The starting design is a 72-residue minibinder that sits with its first strand along a YpiF family protein from Domibacillus. An interface score from predicted structures underlies every effect described here, so poses and outcomes alike are computed, not measured.

Target sequence: MNWNGKDAALVEQQKNYIDTVLIPLVPLDFGTEFRQSAEQYEFIGLLADFLERQFKGRVVVTPPYAYVSEMAGNAALWSERARSAAFKHVFFLTADSMWRTRENELGGSVILVPSVPLGDMEESVKHSLISHQAKQLIQTVVEKWQDNIE

Starting binder sequence: MERKIKELFKKRGVFIASELEEDGKSMTFFFAVDGDEDNPIEIEIPLDKNGSGYDDVLREAARKAYEIIEKQ

The binder's first strand makes backbone hydrogen bonds to target Gln54 and Lys56, with Phe15 near one end resting against target Phe50, Gln54, Lys135 and Ile138. Binder Leu47, Tyr54 and Val57 gather around target Tyr17. Salt bridges join binder Glu37 to target Lys135 and binder Asp55 to target Arg58. This design is the first template, the best so far, on which each step is built and against which it is judged.

In step 1, asparagine in place of Lys49 leaves the binder's predicted hold on the target about as it was. The lysine, in a loop, only grazes target Asn16. The asparagine hydrogen-bonds to target Gln14, and its backbone to Tyr17. Exposed polar bonds may gain little over bonds to water, and the template stays.

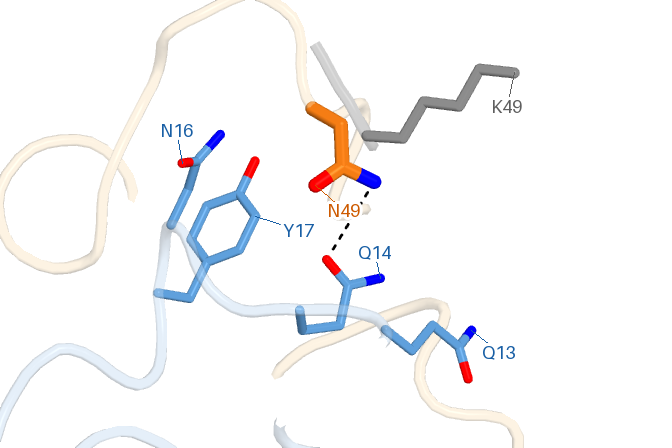
Asparagine in place of Lys49 near target Gln14, Asn16 and Tyr17, with the old side chain gray, the new one orange and target residues blue. The close-ups each come from a single predicted structure, whose polar contacts are dashed; the discussion ignores those that don't recur across predictions.

Step 2 puts glutamate in place of Ala17 and glutamine in place of Met27, and predicted binding falls sharply. Ala17, on the first strand, lies against target Gln54, and Met27, on the second, against Gly57. The variant cannot be placed reliably. Polar groups may suit these close contacts poorly, but either substitution could be responsible.

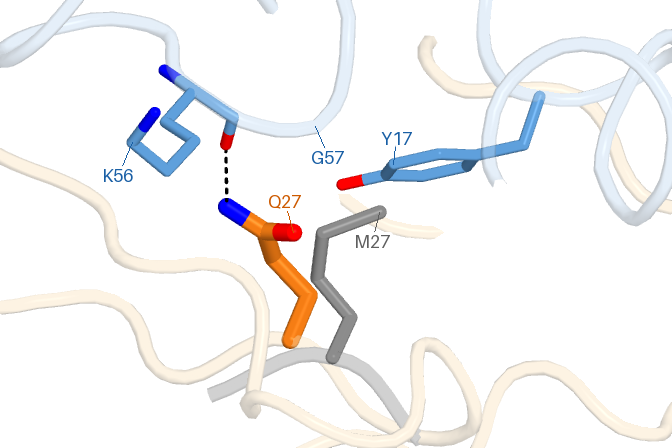
Glutamine in place of Met27, with target Tyr17, Lys56 and Gly57.

With arginine in place of Glu2 in step 3, affinity is expected to stay put. Neither residue keeps a steady contact with the target, which probably explains why reversing the charge matters so little. Elsewhere, binder Phe15 trades target Gln54 for Phe55. The substitution is not kept.

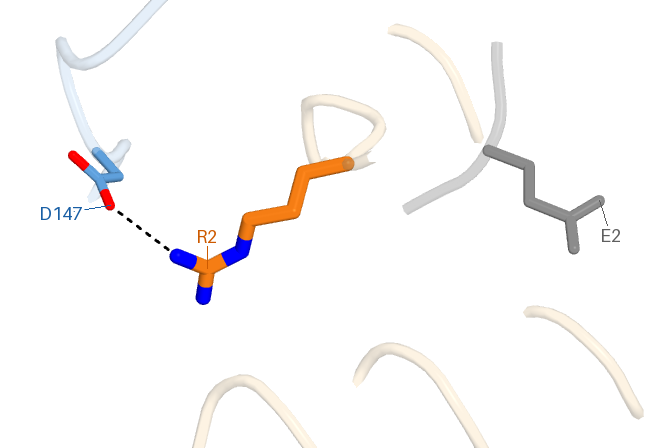
Arginine in place of Glu2, with target Asp147 and the old binder laid onto the new pose.

In step 4, threonine in place of Met27 and phenylalanine in place of Leu47 loosen the modelled hold. The methionine covers target Gly57, and the leucine, in a loop, meets Gln14 and Tyr17. No dependable pose emerges. Threonine may reach too little and the ring may crowd its site, though their effects cannot be separated.

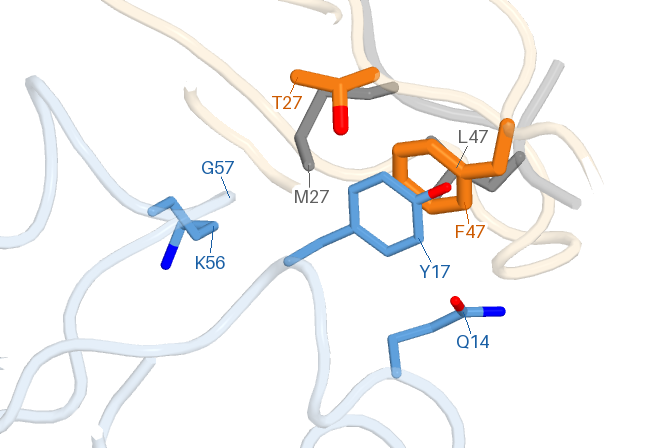
Threonine in place of Met27 and phenylalanine in place of Leu47, with target Gln14, Tyr17, Lys56 and Gly57.

Step 5 brings phenylalanine in place of Asp48, tyrosine in place of Lys49 and glutamate in place of Tyr54, for a large decrease in predicted binding. In the template, the Asp48 backbone bonds to target Tyr17, Lys49 brushes Asn16, and Tyr54, on the second helix, rests on Tyr17, Gly57 and Arg58. The variant's position is uncertain. Losing the broad ring at 54 is one plausible cause, alongside the added bulk in the loop.

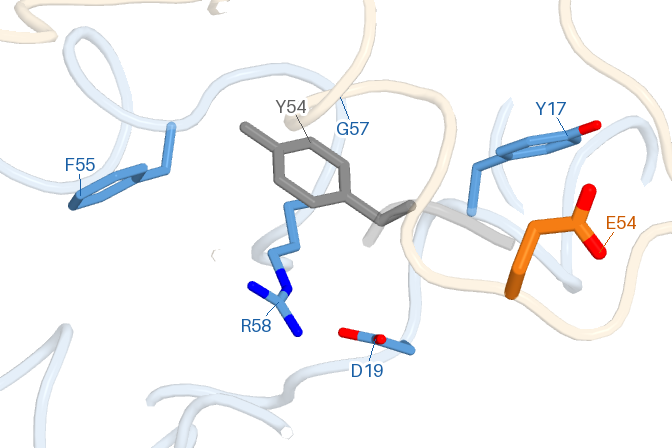
Glutamate in place of Tyr54, laid onto the earlier design's pose, with target Tyr17, Gly57 and Arg58.

With isoleucine in place of Leu20 and threonine in place of Gly53 in step 6, affinity is predicted to rise. The first-strand leucine touches target Leu10, whereas the isoleucine reaches Met1, Gln14, Lys56 and Gly57 and keeps the backbone bond to Lys56. Thr53, like the glycine, only skims the target. Binder Ser52 settles against target Tyr17 as Asp48 loses its bond there. Isoleucine favors strands and packs more widely here, so it is the likelier contributor, though untested alone. Both substitutions enter the template.

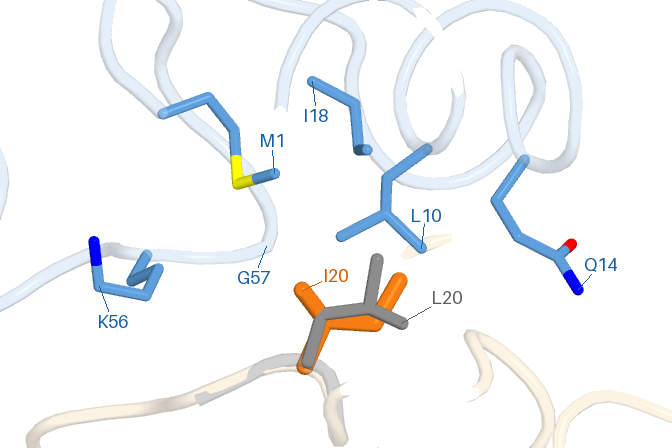
Isoleucine in place of Leu20, among target Met1, Leu10, Gln14, Lys56 and Gly57.

In step 7, aspartate in place of Glu21 and phenylalanine in place of Met27 weaken the predicted grip. Either acid at loop position 21 hardly reaches target Leu10, and the ring at 27 meets Tyr17 and Gly57 as methionine does. Despite some new contacts nearby, binder Ser18 and Ile20 lose side-chain contacts with target Lys56, and Asp23 its bond to Gln13. The pair may nudge the strand out of place, and is dropped.

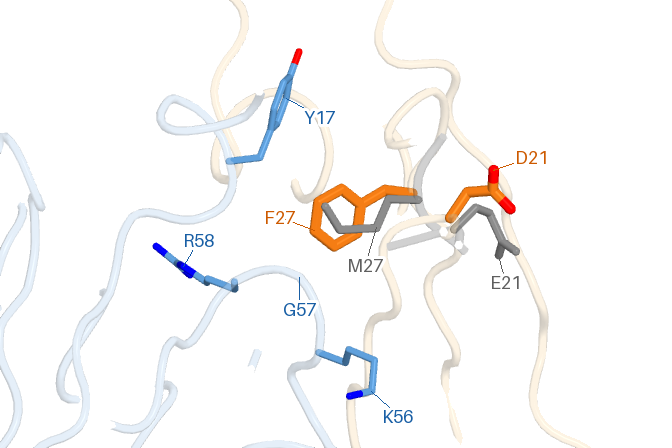
Aspartate in place of Glu21 and phenylalanine in place of Met27, with target Tyr17, Lys56, Gly57 and Arg58.

Step 8 has alanine in place of Ile20 and tyrosine in place of Leu47, and computed binding drops steeply. The prediction settles on no clear arrangement. Alanine is probably too short to fill the space among target Met1, Gln14, Lys56 and Gly57, while tyrosine adds bulk against Gln14 and Tyr17. Both may contribute.

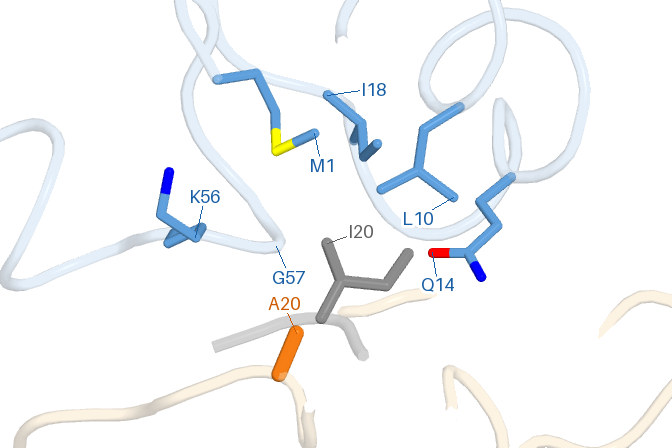
Alanine in place of Ile20, with target Met1, Gln14, Lys56 and Gly57.

Given asparagine in place of Ser18, asparagine in place of Asp23 and lysine in place of Glu67 in step 9, expected affinity increases. Asn18 keeps the serine's bonds to target Gln54 and Lys56 and adds contact with Phe55. Loop residue 23 still bonds through its backbone to target Gln13, and helix residue 67 remains without a steady partner. Binder Leu47 and Tyr54 gain backbone bonds to target Gln14 and Asn16, respectively. A snugger fit at 18 could explain the gain, but the substitutions are tested, and carried forward, only together.

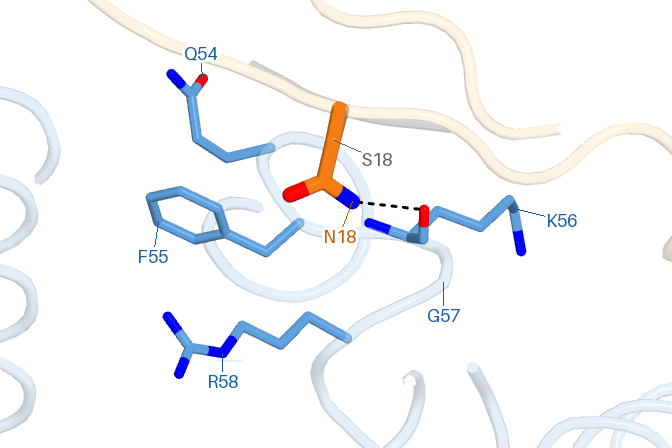
Asparagine in place of Ser18, with target Gln54, Phe55 and Lys56.

In step 10, asparagine in place of Gly24 and tyrosine in place of Met27 leave the modelled hold much looser. The template's Gly24 backbone bonds to target Gln14, and Met27 lies on Gly57. The variant has no trustworthy pose. The loop may need glycine's flexibility, or position 27 may lack room for a ring.

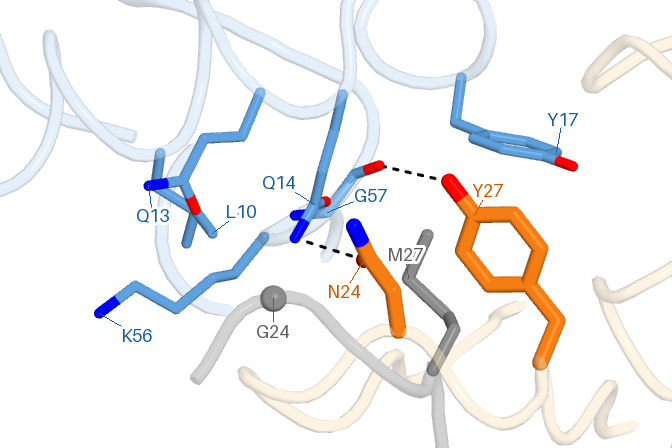
Asparagine in place of Gly24 and tyrosine in place of Met27, with target Gln14, Tyr17 and Gly57.

For isoleucine in place of Phe15, in step 11, the predicted change in binding is an increase. The phenylalanine touches target Gln54, Lys135 and Ile138, while the isoleucine retains only Ile138. Binder Glu19 also stops resting on target Lys56. These contacts do not explain the gain, although a compact, branched residue may suit the strand better. Ile15 joins the template.

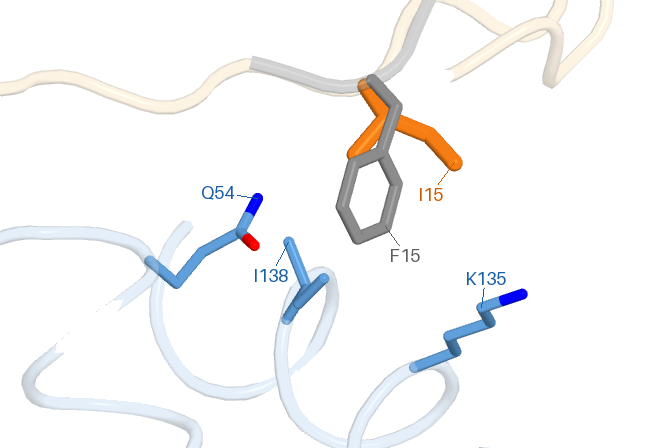
Isoleucine in place of Phe15, with target Gln54, Lys135 and Ile138.

With glutamate in place of Ala17 and phenylalanine in place of Ser52 in step 12, affinity is expected to fall a long way. Glu17 still lies against target Gln54. Phe52, in a loop, stays on target Tyr17 but gives up the serine's hydrogen bond to it, bonding through its backbone to Asn16 instead. Binder Asn18 shifts toward target Gly57, and Glu19 and Ile20 lose their backbone bonds to Lys56. The strand pairing seems to slip, through either substitution or both.

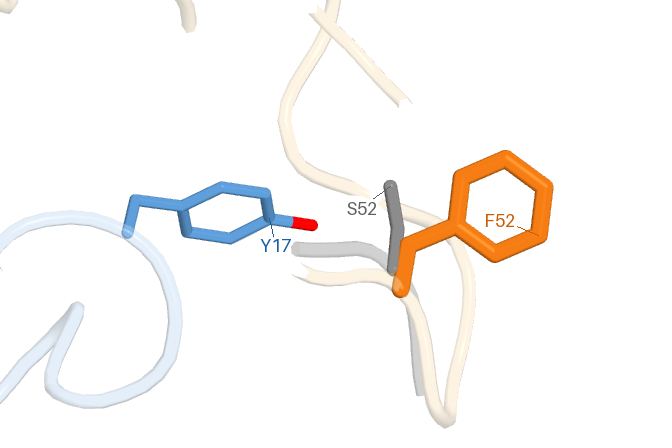
Phenylalanine in place of Ser52, beside target Tyr17.

In step 13, tryptophan in place of Asn18 and threonine in place of Ser52 greatly slacken the predicted hold. The asparagine's side chain bonds to the backbone of target Phe55 and Lys56, and the serine to Tyr17. Where the variant sits is unresolved. Tryptophan is probably too large to take over the amide's role, though threonine's extra methyl may also interfere.

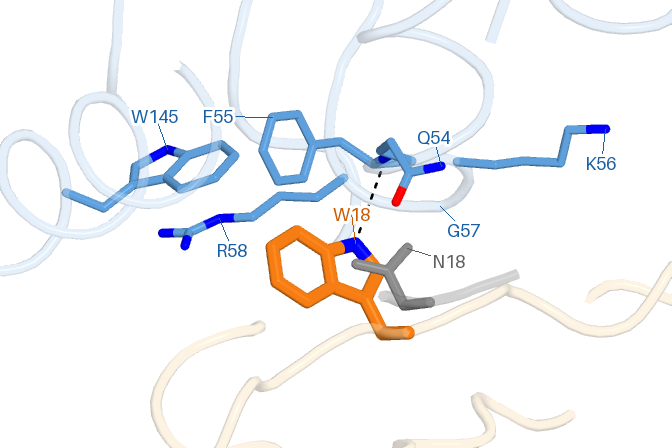
Tryptophan in place of Asn18, with target Gln54, Phe55 and Lys56.

Step 14 tries lysine in place of Tyr54, and computed binding decreases heavily. The tyrosine lies against target Tyr17 and Arg58, with a backbone bond to Asn16, and with lysine no convincing pose remains. Since the variant carrying glutamate here also fares badly, losing the aromatic surface probably matters more than the sign of the charge.

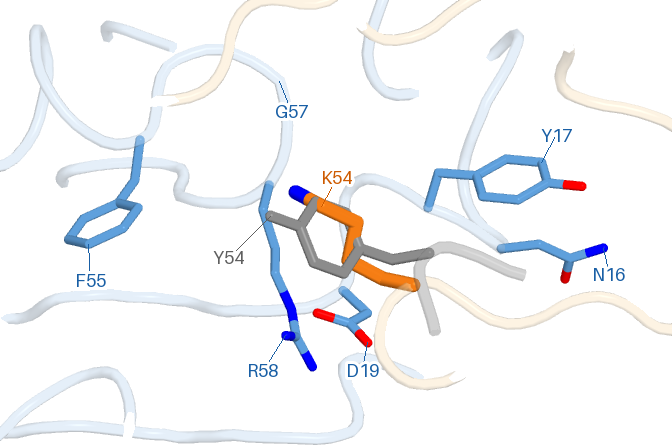
Lysine in place of Tyr54, with target Asn16, Tyr17 and Arg58.

With glutamine in place of Ile20, methionine in place of Leu47 and serine in place of Asp55 in step 15, predicted affinity is far lower. Gln20 hydrogen-bonds to target Gln14 but forfeits the isoleucine's packing on Met1, Leu10, Gln14 and Gly57. Met47 keeps target Tyr17 and loses Gln14. Ser55, on the second helix, cannot make the aspartate's salt bridges to target Arg58 and Lys88. Binder Glu19 and Asn23 also lose backbone bonds. The new polar contacts apparently do not repay these combined losses.

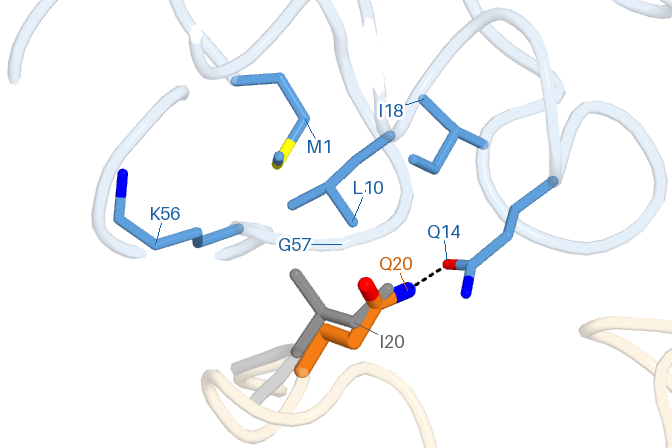
Glutamine in place of Ile20, with target Met1, Leu10, Gln14 and Gly57.

In step 16, tyrosine in place of Leu47 leaves the modelled hold looser. The ring still meets target Gln14 and Tyr17, but the backbone bond to Gln14 disappears. Binder Asp48 regains its bond to target Tyr17, while Glu19 and Asn23 lose theirs to Lys56 and Gln13. The larger residue appears to displace its neighbors, consistent with the earlier variants bearing a ring here, and the leucine stays.

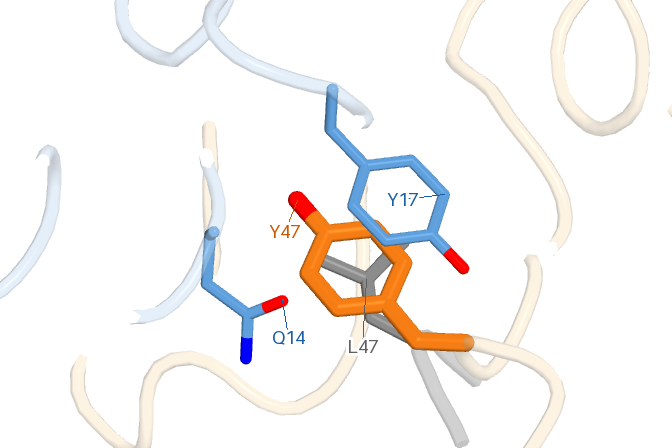
Tyrosine in place of Leu47, with target Gln14 and Tyr17.

The best design is the template from step 11, carrying Ile15, Asn18, Ile20, Asn23, Thr53 and Lys67. It is predicted to bind far better than the start, with a confidently modelled interface.

Final binder sequence: MERKIKELFKKRGVIIANEIEENGKSMTFFFAVDGDEDNPIEIEIPLDKNGSTYDDVLREAARKAYKIIEKQ

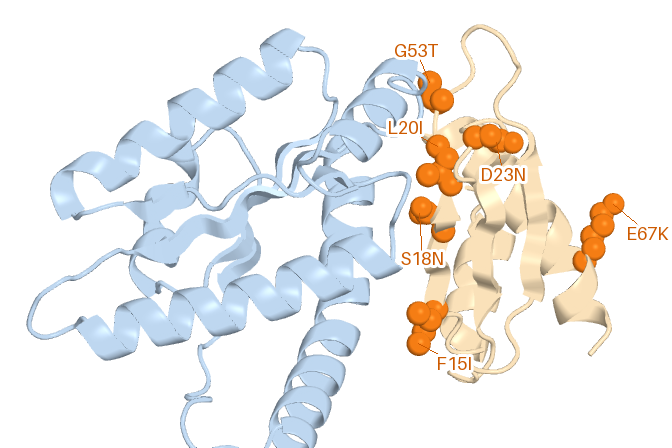
The final complex, with the target pale blue, the binder pale orange and side chains that differ from the start as orange spheres.

The predictions favor a binder whose first strand stays paired with target Gln54 and Lys56. Along it, they prefer isoleucine at 15 against target Ile138, alanine at 17, a small polar residue such as asparagine at 18 to bond with the target's backbone, and isoleucine at 20 to fill the patch around target Met1, Leu10 and Gly57. Around target Tyr17, they favor leucine at binder position 47, serine at 52 and tyrosine at 54. Nearby, the best design keeps Gly24, the flexible Met27 over target Gly57, and Asp55 facing target Arg58 and Lys88.

The clearest things to avoid, each tested alone, are lysine at 54 and tyrosine at 47. Predicted binding also suffers in combinations with glutamate at 17, tryptophan at 18, alanine or glutamine at 20, or any replacement tried at 27 or 52, though individual blame there is uncertain.